Mutating a nanobody against TonB from Proteus myxofaciens

The starting design was a 118-residue nanobody that sat with its CDR3 loop along a strand of the target, TonB from Proteus myxofaciens, and part of its framework against a neighbouring helix. All structures and outcomes described here are predictions from a structural model, and none has been verified by measurement.

Target sequence: MGCTHQTTQNTTLEGAINNDNALPLKRPKAIVQPLPGYPVKAYFQKIEGSLNIKFDIDEKGMTQNIRIKESPLIDIFGLEVIKTIEKWRYEPGEPVKDHIVIIEFNMRK

Starting nanobody: QVQLVESGGGLVRPGGSLRLSCAASGSNLNIGNMGWYRQAPGKQRELVARISDGGSTNYADSVKGRFTISRDNAKNAVYLQMNSLKPEDTAVYYCNAELKEDPGFFYWGQGTQVTVSS

A model of the two together, with the target as the first chain:
């Protein structure tokens, strides 16, 4: 069952950003970074929100130790988010600990 | 790499008991809060019980007096003793855990099925 055509959503990726006064900081550069799909149940129930996720990027550019900030939305979006982030790849050779991203699930009107 | 593995689920008759276990794999883990959540078909995942590293507990009203959470800090494990089980307790049960150095961010297990059939 392909439900992807029925997910009219904005899934927005927002990385962890230092305050406005910070000098340019080296940010991990994603090579493969698909966005998570909108879970079908959440789409039909019009459930929106954000998850705050933390993970490490190893020397090979692979994601490790994926953690989700506690939220009532984990039961709806959390599994899809984890599975998606496990597929992300970053530029090798620049490992990062505790990288934070925010994934937002929005419905278009 | 940190992984949580649940076990102990199964099929039980109403009034019966089950004990769930969840262990965090990894070396030199400094585990903070641990907890059990459940998700029944068609419902949101809900907190069942939570326990701090110091042993403080918090329970959902629906399970108070029937369920007991405990932990073994040496094994980085958390347990849920479920007594007087009811059909309403049928759900997938998930454990979670946070590291003390990273409060508020939780690892989640894959879940174990508990079925209470009348």
């Amino acid at each position: 069952m392909g439900c992807t055509h029925q997910t009219t959503q904005n899934t927005t990726l927002e990385g962890a950003i230092n305050n406005d006064n910070a000098l340019p900081l080296k940010r991990p550069k994603a090579i493969v970074q698909p966005l998570p799909g909108y879970p079908v149940k959440a789409y039909f129930q019009k459930i929106e929100g954000s998850l705050n996720i933390k993970f490490d990027i190893d020397e090979k550019g692979m994601t490790q130790n994926i953690r989700i900030k506690e939220s009532p939305l984990i039961d709806i979006f959390g599994l899809e988010v984890i599975k998606t982030i496990e597929k992300w790849r970053y530029e090798p050779g620049e490992p990062v600990k505790d990288h934070i991203v925010i994934i937002e699930f929005n419905m278009r009107k | 790499q940190v992984q949580l593995v649940e076990s102990g689920g199964g099929l039980v008759r109403p009034g019966g008991s089950l004990r769930l276990s969840c262990a965090a794999s990894g070396s030199n883990l400094n585990i903070g809060n641990m907890g059990w959540y459940r998700q029944a078909p068609g419902k949101q995942r809900e907190l069942v019980a939570r326990i701090s590293d110091g042993g403080s507990t918090n329970y959902a009203d629906s399970v108070k007096g029937r369920f007991t959470i405990s932990r073994d800090n040496a094994k980085n494990a958390v347990y849920l003793q479920m007594n007087s089980l009811k059909p309403e307790d049928t759900a997938v049960y998930y454990c979670n855990a946070e590291l003390k150095e990273d409060p508020g961010f939780f690892y989640w297990g894959q879940g174990t099925q508990v079925t209470v059939s009348s």

Residues are numbered sequentially along each chain, without an antibody numbering scheme. In the binder's CDR3, Gly104 and Phe106 made backbone-to-backbone hydrogen bonds with target Glu70 and Ile68, respectively. Between them, Phe105 lay across target Asn52, Lys54, Arg67, Ile68 and Lys69. Binder Asp102 formed salt bridges with target Lys54 and Arg67, and binder Tyr107 rested on target Asn65 and Arg67.

Outside that loop, binder Tyr37 and Arg50 held target Glu70 by a hydrogen bond and a salt bridge. Binder Gln44 and Arg45 met target Asp75, binder Trp108 covered target Ile74, and the backbone of binder Val2 hydrogen-bonded to target Asn65.

1. With the starting design as the baseline, Phe106→Leu/Tyr107→Ile lowered predicted affinity. The phenylalanine had leaned on target Glu70, and the tyrosine on target Asn65 and Arg67. With both rings replaced by aliphatic groups, the binder could not be placed with confidence. Flat rings may suit these polar side chains better than branched ones do, but the trial did not separate the two mutations.

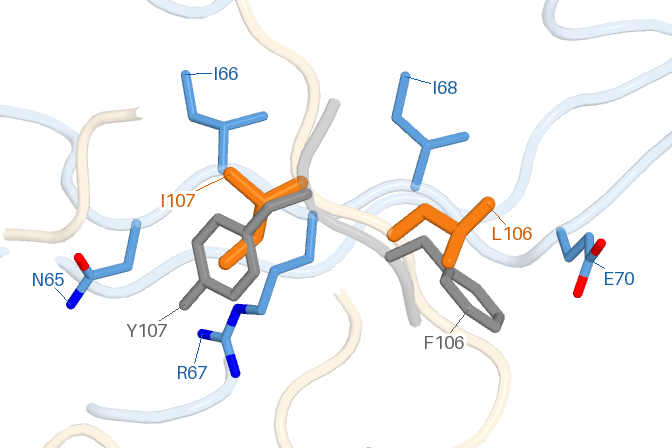
Phe106→Leu/Tyr107→Ile, with old side chains in gray, new ones in orange, and target Asn65, Ile66, Arg67, Ile68 and Glu70 in blue. In every panel, a dashed line is a polar contact in that particular model; the description keeps to bonds found in a majority of the models.

2. Phe105→Trp seemed to enhance affinity in the model. The tryptophan kept all of the phenylalanine's partners and also reached target Ile53 and Ile100. The larger indole probably covered more of this sheet surface, where isoleucines and the aliphatic stems of lysine and arginine offer a broad platform for a ring. The mutation was carried forward.

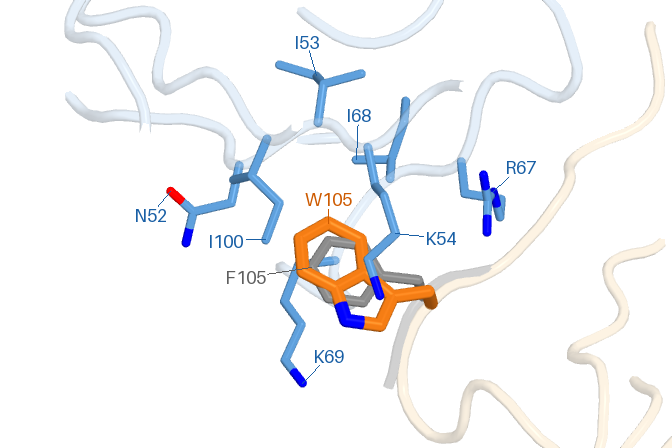
Phe105→Trp with target Asn52, Ile53, Lys54, Arg67, Ile68, Lys69 and Ile100.

3. Phe106→His/Tyr107→Ser was predicted to be unfavorable for binding relative to the Trp105 design. The histidine preserved the backbone hydrogen bond to target Ile68 and the contact with Glu70, but the serine only grazed target Asn65, Ile66 and Arg67. Binder Gln1 and Trp108 picked up target Asn65 and Ile82, respectively, while binder Arg45 lost its hydrogen bond to target Asp75 and binder Trp105 slipped off target Ile100. Losing the tyrosine's packing was a plausible cost, although the histidine may have contributed.

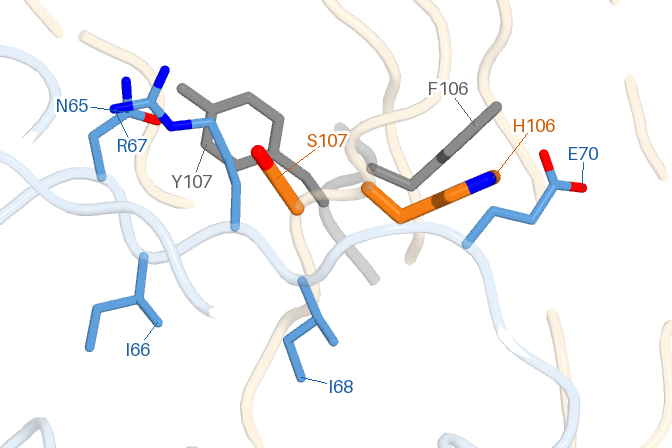
Phe106→His/Tyr107→Ser with target Asn65, Ile66, Arg67, Ile68 and Glu70.

4. Asp102→Asn/Tyr107→Gln rendered the modelled binder far less sticky toward the target. The pair removed both the charge that had engaged target Lys54 and Arg67 and the ring that had lain on target Asn65 and Arg67. No reliable pose emerged, and either loss could have been responsible.

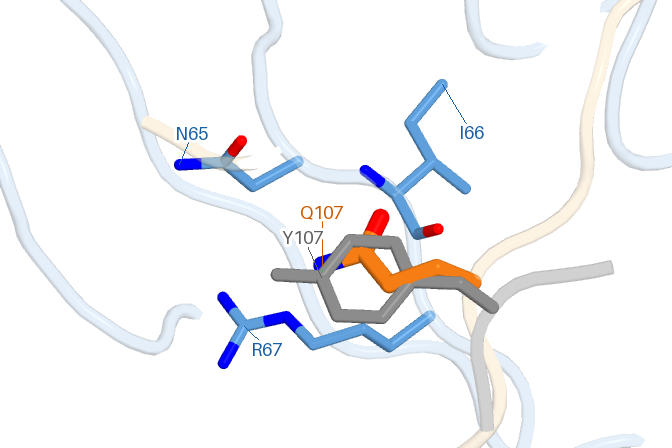
Tyr107→Gln with target Asn65, Ile66 and Arg67.

5. Against the best design so far, Tyr107→Glu lost heavily on predicted binding. A carboxylate might have paired with target Arg67, but the model found no dependable arrangement of the complex. I would infer that a negative charge was a poor substitute for the tyrosine's broad contact with target Asn65 and Arg67.

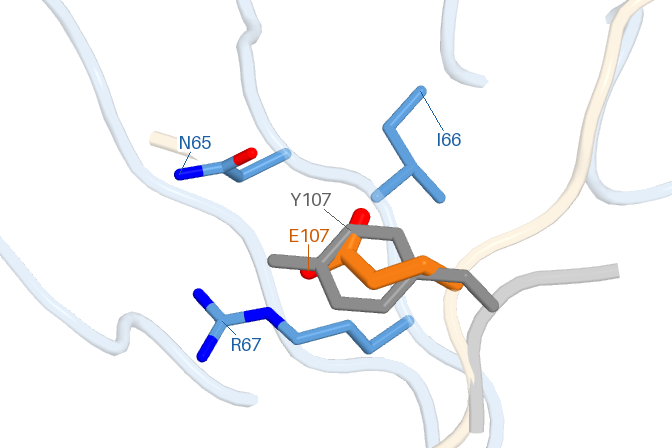
Tyr107→Glu beside target Asn65, Ile66 and Arg67.

6. For Asp102→Ser, the computed verdict was a severely impaired binder, with no trustworthy pose. Serine would have relieved any repulsion from the nearby target Asp98, but it could not form the salt bridges to target Lys54 and Arg67. In this design, those attractions apparently mattered much more than the repulsion.

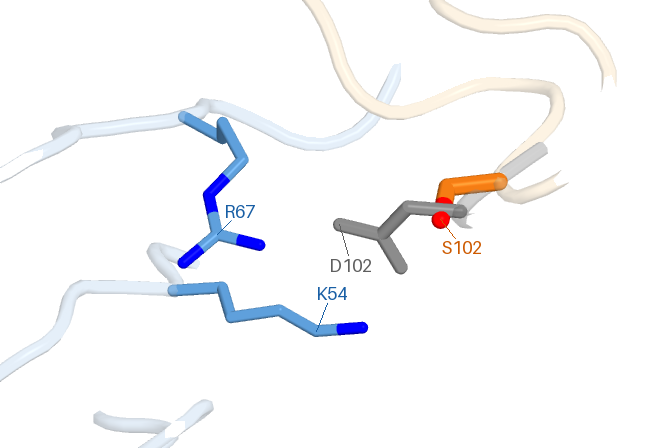
Asp102→Ser with target Lys54 and Arg67.

7. Compared with the best design so far, Asp102→Ser/Tyr107→Ile sharply lowered predicted affinity. The salt-bridging carboxylate and the ring over target Arg67 were both gone, and the binder's position was uncertain. The serine had already been very costly alone, so this trial said little about the isoleucine except that it offered no rescue.

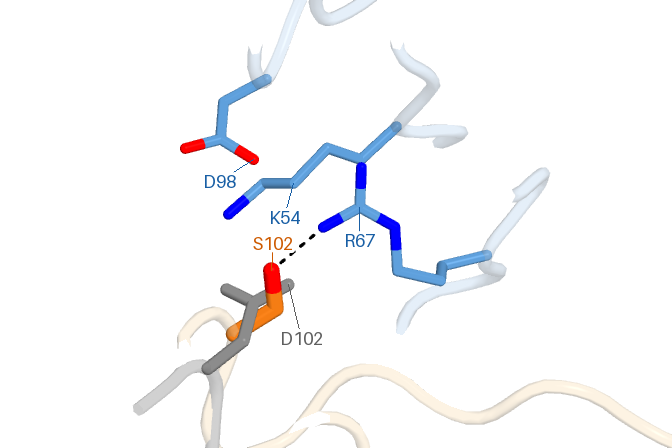
Asp102→Ser with target Lys54, Arg67 and Asp98.

8. Asp102→Asn seemed to diminish modelled affinity greatly, and it left no convincing pose. Asparagine has nearly the size and shape of aspartate and can still make hydrogen bonds, so this was the cleanest test of charge. It suggested that, at this stage, the binder relied on a negative charge facing target Lys54 and Arg67.

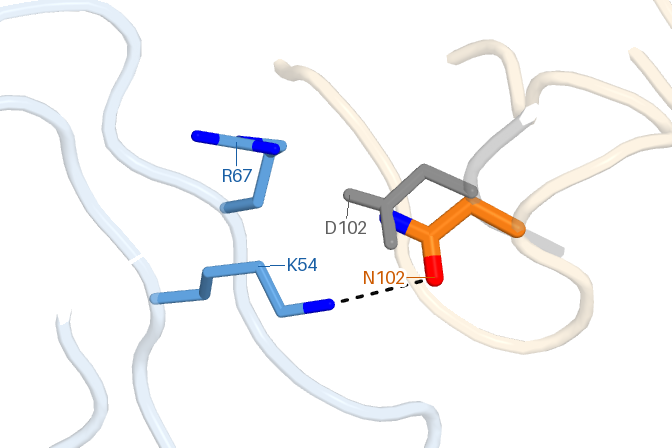
Asp102→Asn with target Lys54 and Arg67.

9. Tyr107→Gly was strongly unfavorable for predicted binding, and the complex could not be modelled confidently. Glycine left no side chain to lie against target Asn65 and Arg67. It may also have loosened the backbone next to the hydrogen bond with target Ile68, which would fit the smaller loss when serine occupied this position in trial 3, albeit alongside another mutation.

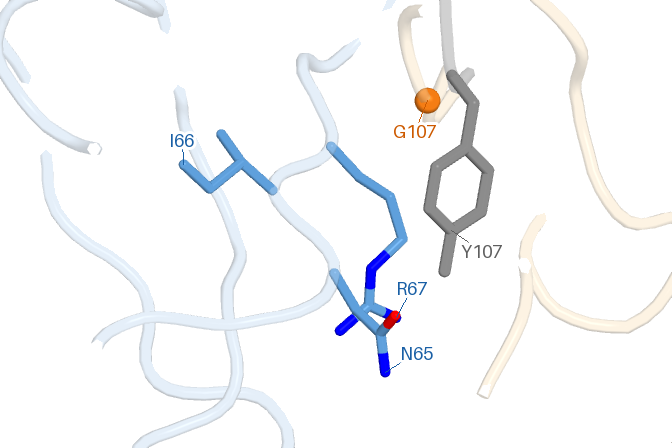
Tyr107→Gly with target Asn65, Ile66 and Arg67.

10. Arg50→Lys/Trp105→Thr made the binder less sticky in the prediction. The arginine, in CDR2, had paired with target Glu70, and the tryptophan had spanned the target's sheet. The nanobody now adopted a different pose in which neither new residue kept a consistent contact. Threonine was probably too small to replace the indole, though lysine's different hydrogen-bonding geometry could also have mattered.

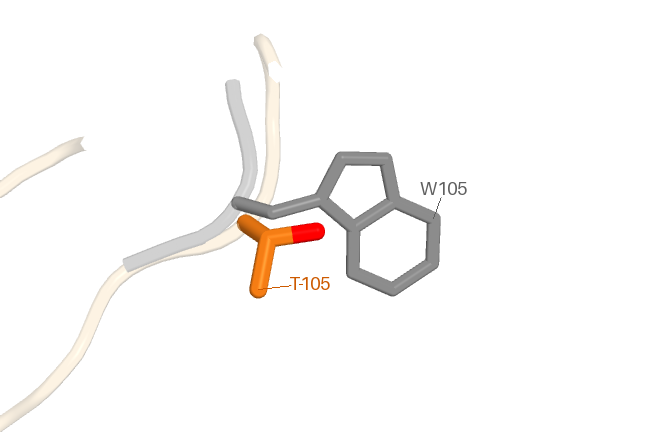
Trp105→Thr, with the earlier binder superimposed on the new pose and no target residue drawn.

11. Asp102→Arg/Phe106→Glu was predicted to lose by a wide margin to the best design so far. There was no reliable pose to inspect, but the earlier geometry suggested two electrostatic conflicts. The arginine would have faced target Lys54 and Arg67, and the glutamate would have sat where the ring had met target Glu70.

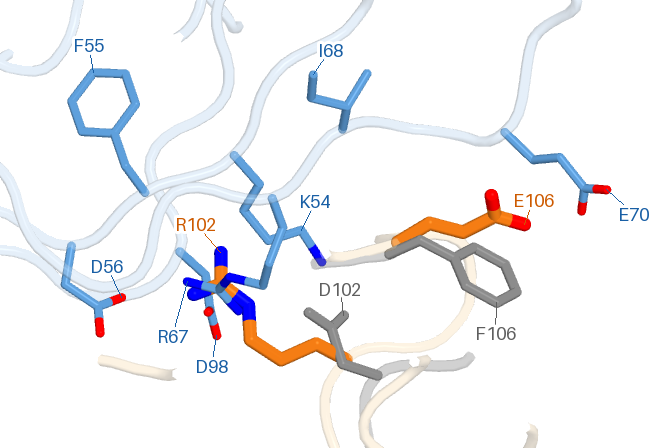
Asp102→Arg/Phe106→Glu superimposed on the earlier design's pose, with target Lys54, Phe55, Asp56, Arg67, Ile68, Glu70 and Asp98.

12. For Glu98→Leu/Pro103→Gly, the model's verdict was a greatly improved binder. Binder Glu98 had made no lasting contact, whereas the leucine packed against target Glu70. Position 103 only brushed target Lys69, both before and after. The pose also shifted: binder Tyr37 now packed against target Asp75 and hydrogen-bonded to it, and binder Gln44 bonded to the backbone of target Val40. Binder Val2 lost its bond to target Asn65, and binder Arg45 left target Asp75. The leucine may have helped by replacing an acid near target Glu70 with a nonpolar surface, and the glycine by letting the loop relax, but neither was tested alone. Both were carried forward with Trp105.

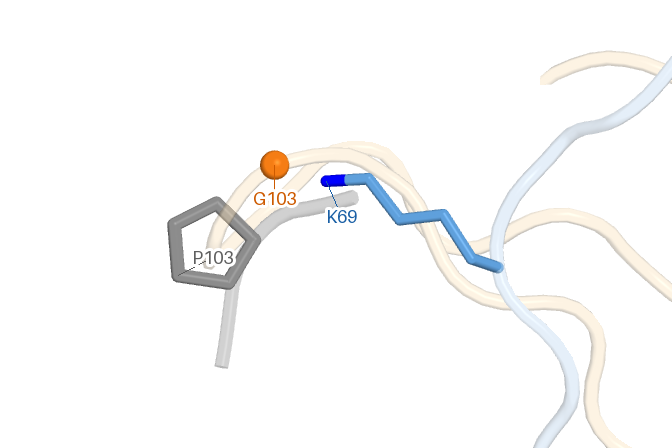
Pro103→Gly with target Lys69.

13. With this new design as the baseline, Phe106→Asp lowered predicted affinity steeply. The phenylalanine had been touching target Ile74 as well as Glu70, while its backbone bonded to target Ile68. The variant had no well-defined pose. Aspartate presumably gave up the nonpolar packing and brought a like charge close to target Glu70.

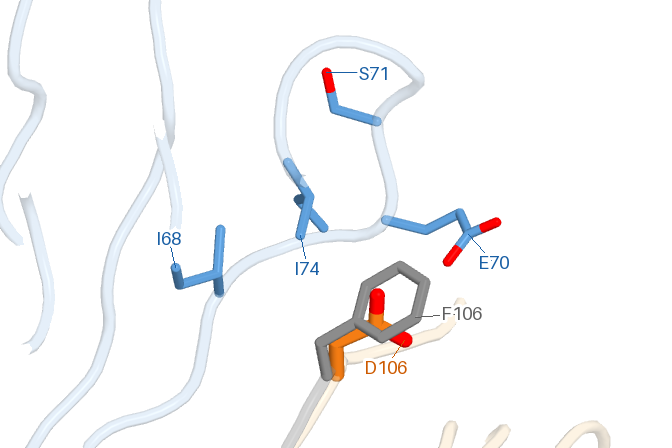
Phe106→Asp with target Ile68, Glu70, Ser71 and Ile74.

14. Trp105→Glu/Tyr107→Asp appeared to diminish computed affinity drastically. The tryptophan had covered target Ile53, Lys54, Arg67, Ile68 and Lys69, and the tyrosine had lain on Arg67. The binder moved to a different pose, where neither acid found a steady partner. Although this patch of the target is basic, it seemed to favor aromatic packing over complementary charge at these positions.

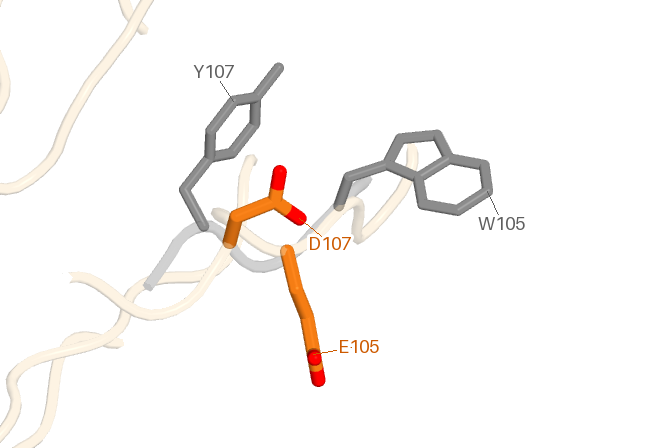
Trp105→Glu/Tyr107→Asp, with the earlier binder superimposed on the new pose and no target residue drawn.

15. Asp102→Trp/Trp105→Gln was predicted to be highly unfavorable for binding. The pair removed the aspartate's salt bridge, by now to target Lys54 alone, and took the indole off the target's sheet. The model could not settle on a pose. A tryptophan at 102 apparently did not make up for the one lost at 105, though its bulk may have done harm of its own.

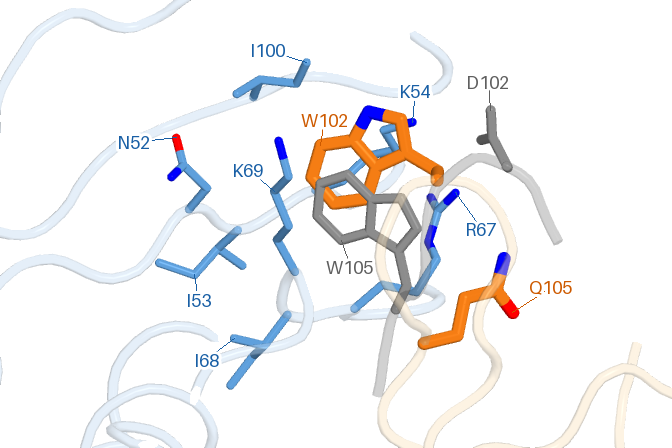
Asp102→Trp/Trp105→Gln with target Asn52, Ile53, Lys54, Arg67, Ile68, Lys69 and Ile100.

16. Gly104→Ile/Phe106→Tyr left the modelled binder less sticky toward the target. Both backbone hydrogen bonds survived, the tyrosine kept the ring contacts with target Glu70 and Ile74, and the isoleucine added packing on Glu70. However, binder Asp102 lost its salt bridge to target Lys54. The contacts at the mutated sites did not explain the decline, but a β-branched residue in place of glycine may have strained the loop.

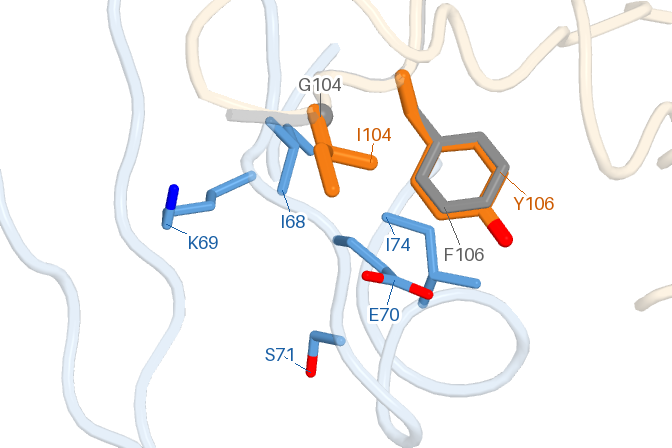
Gly104→Ile/Phe106→Tyr with target Ile68, Lys69, Glu70, Ser71 and Ile74.

17. Against the best design so far, Asp102→Gly/Phe106→Tyr roughly tied on predicted binding. The tyrosine again reproduced the phenylalanine's contacts, while the glycine gave up the salt bridge to target Lys54 and only skimmed target Lys69. The charge that had seemed so important in trials 6 and 8 was therefore dispensable here. The shifted interface may have depended on it less, or the glycine or tyrosine may have compensated. Neither mutation was carried forward.

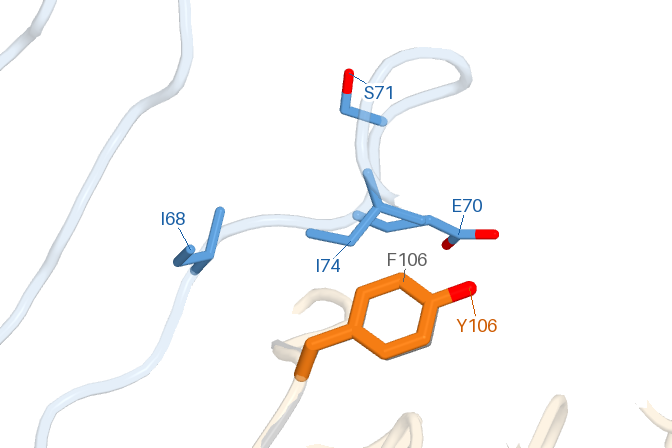
Phe106→Tyr with target Ile68, Glu70, Ser71 and Ile74.

18. For Gly104→Ile alone, the predicted verdict was a badly impaired binder that could not be placed reliably. The glycine had bonded through its backbone to target Glu70, probably in a conformation that isoleucine adopts less easily. The loss was larger than in trial 16, so Tyr106 may have cushioned it there, though the contacts did not show how.

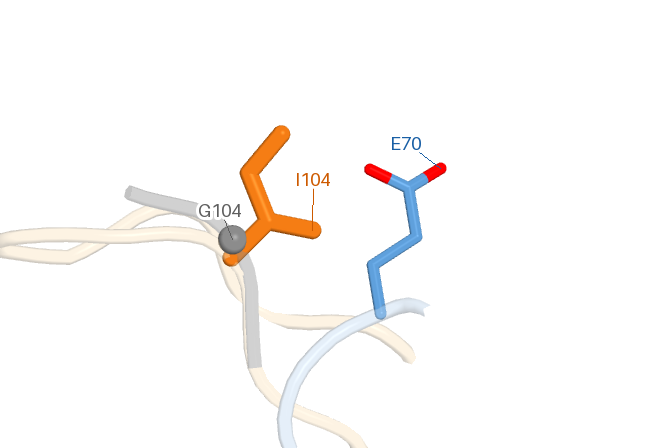
Gly104→Ile with target Glu70.

The best design overall came from trial 12 and carried Glu98→Leu/Pro103→Gly/Phe105→Trp. It was predicted to bind far better than the starting nanobody, and its interface was modelled with confidence.

Final sequence: QVQLVESGGGLVRPGGSLRLSCAASGSNLNIGNMGWYRQAPGKQRELVARISDGGSTNYADSVKGRFTISRDNAKNAVYLQMNSLKPEDTAVYYCNALLKEDGGWFYWGQGTQVTVSS

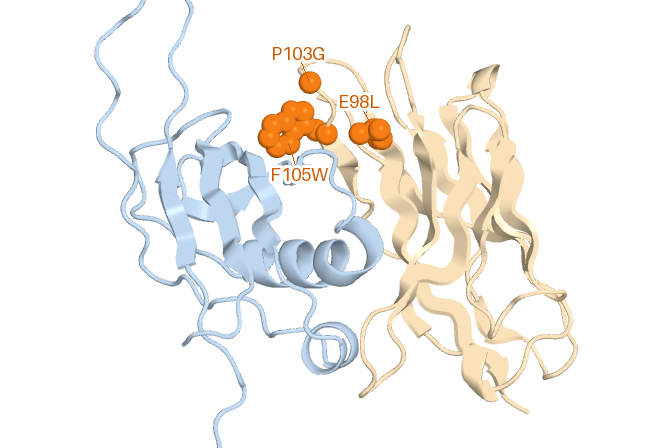
The whole final complex, with the target in pale blue, the binder in pale orange, and the side chains changed by Glu98→Leu/Pro103→Gly/Phe105→Trp as orange spheres.

Against this target, the predictions favored a CDR3 that paired its backbone with target Ile68 and Glu70 and covered the adjacent surface with aromatic rings. In the binder, that meant tryptophan at 105 across target Ile53, Lys54 and Arg67 to Lys69, phenylalanine or perhaps tyrosine at 106 against target Glu70 and Ile74, and tyrosine at 107 on target Arg67. They also favored glycine at 104 and, as a pair, leucine at 98 with glycine at 103. Aspartate at 102, facing target Lys54, was the safest choice, although glycine was tolerated alongside Tyr106 once the pose had shifted.

In the favored pose, the body of the nanobody supported that loop from the target's helical side. Binder Trp108 lay on the hydrophobic patch of target Ile68, Ile74, Gly78, Leu79 and Ile82, and binder Tyr94 on target Leu79 and Lys83. Binder Tyr37 and Leu47 met target Asp75, while binder Arg50 and Arg45 formed salt bridges with target Asp75 and Glu80, respectively, though none of these positions was tested alone. The predictions argued against acids at binder positions 105 to 107, against trading those rings for small or aliphatic side chains, and against a bulky branched residue at 104.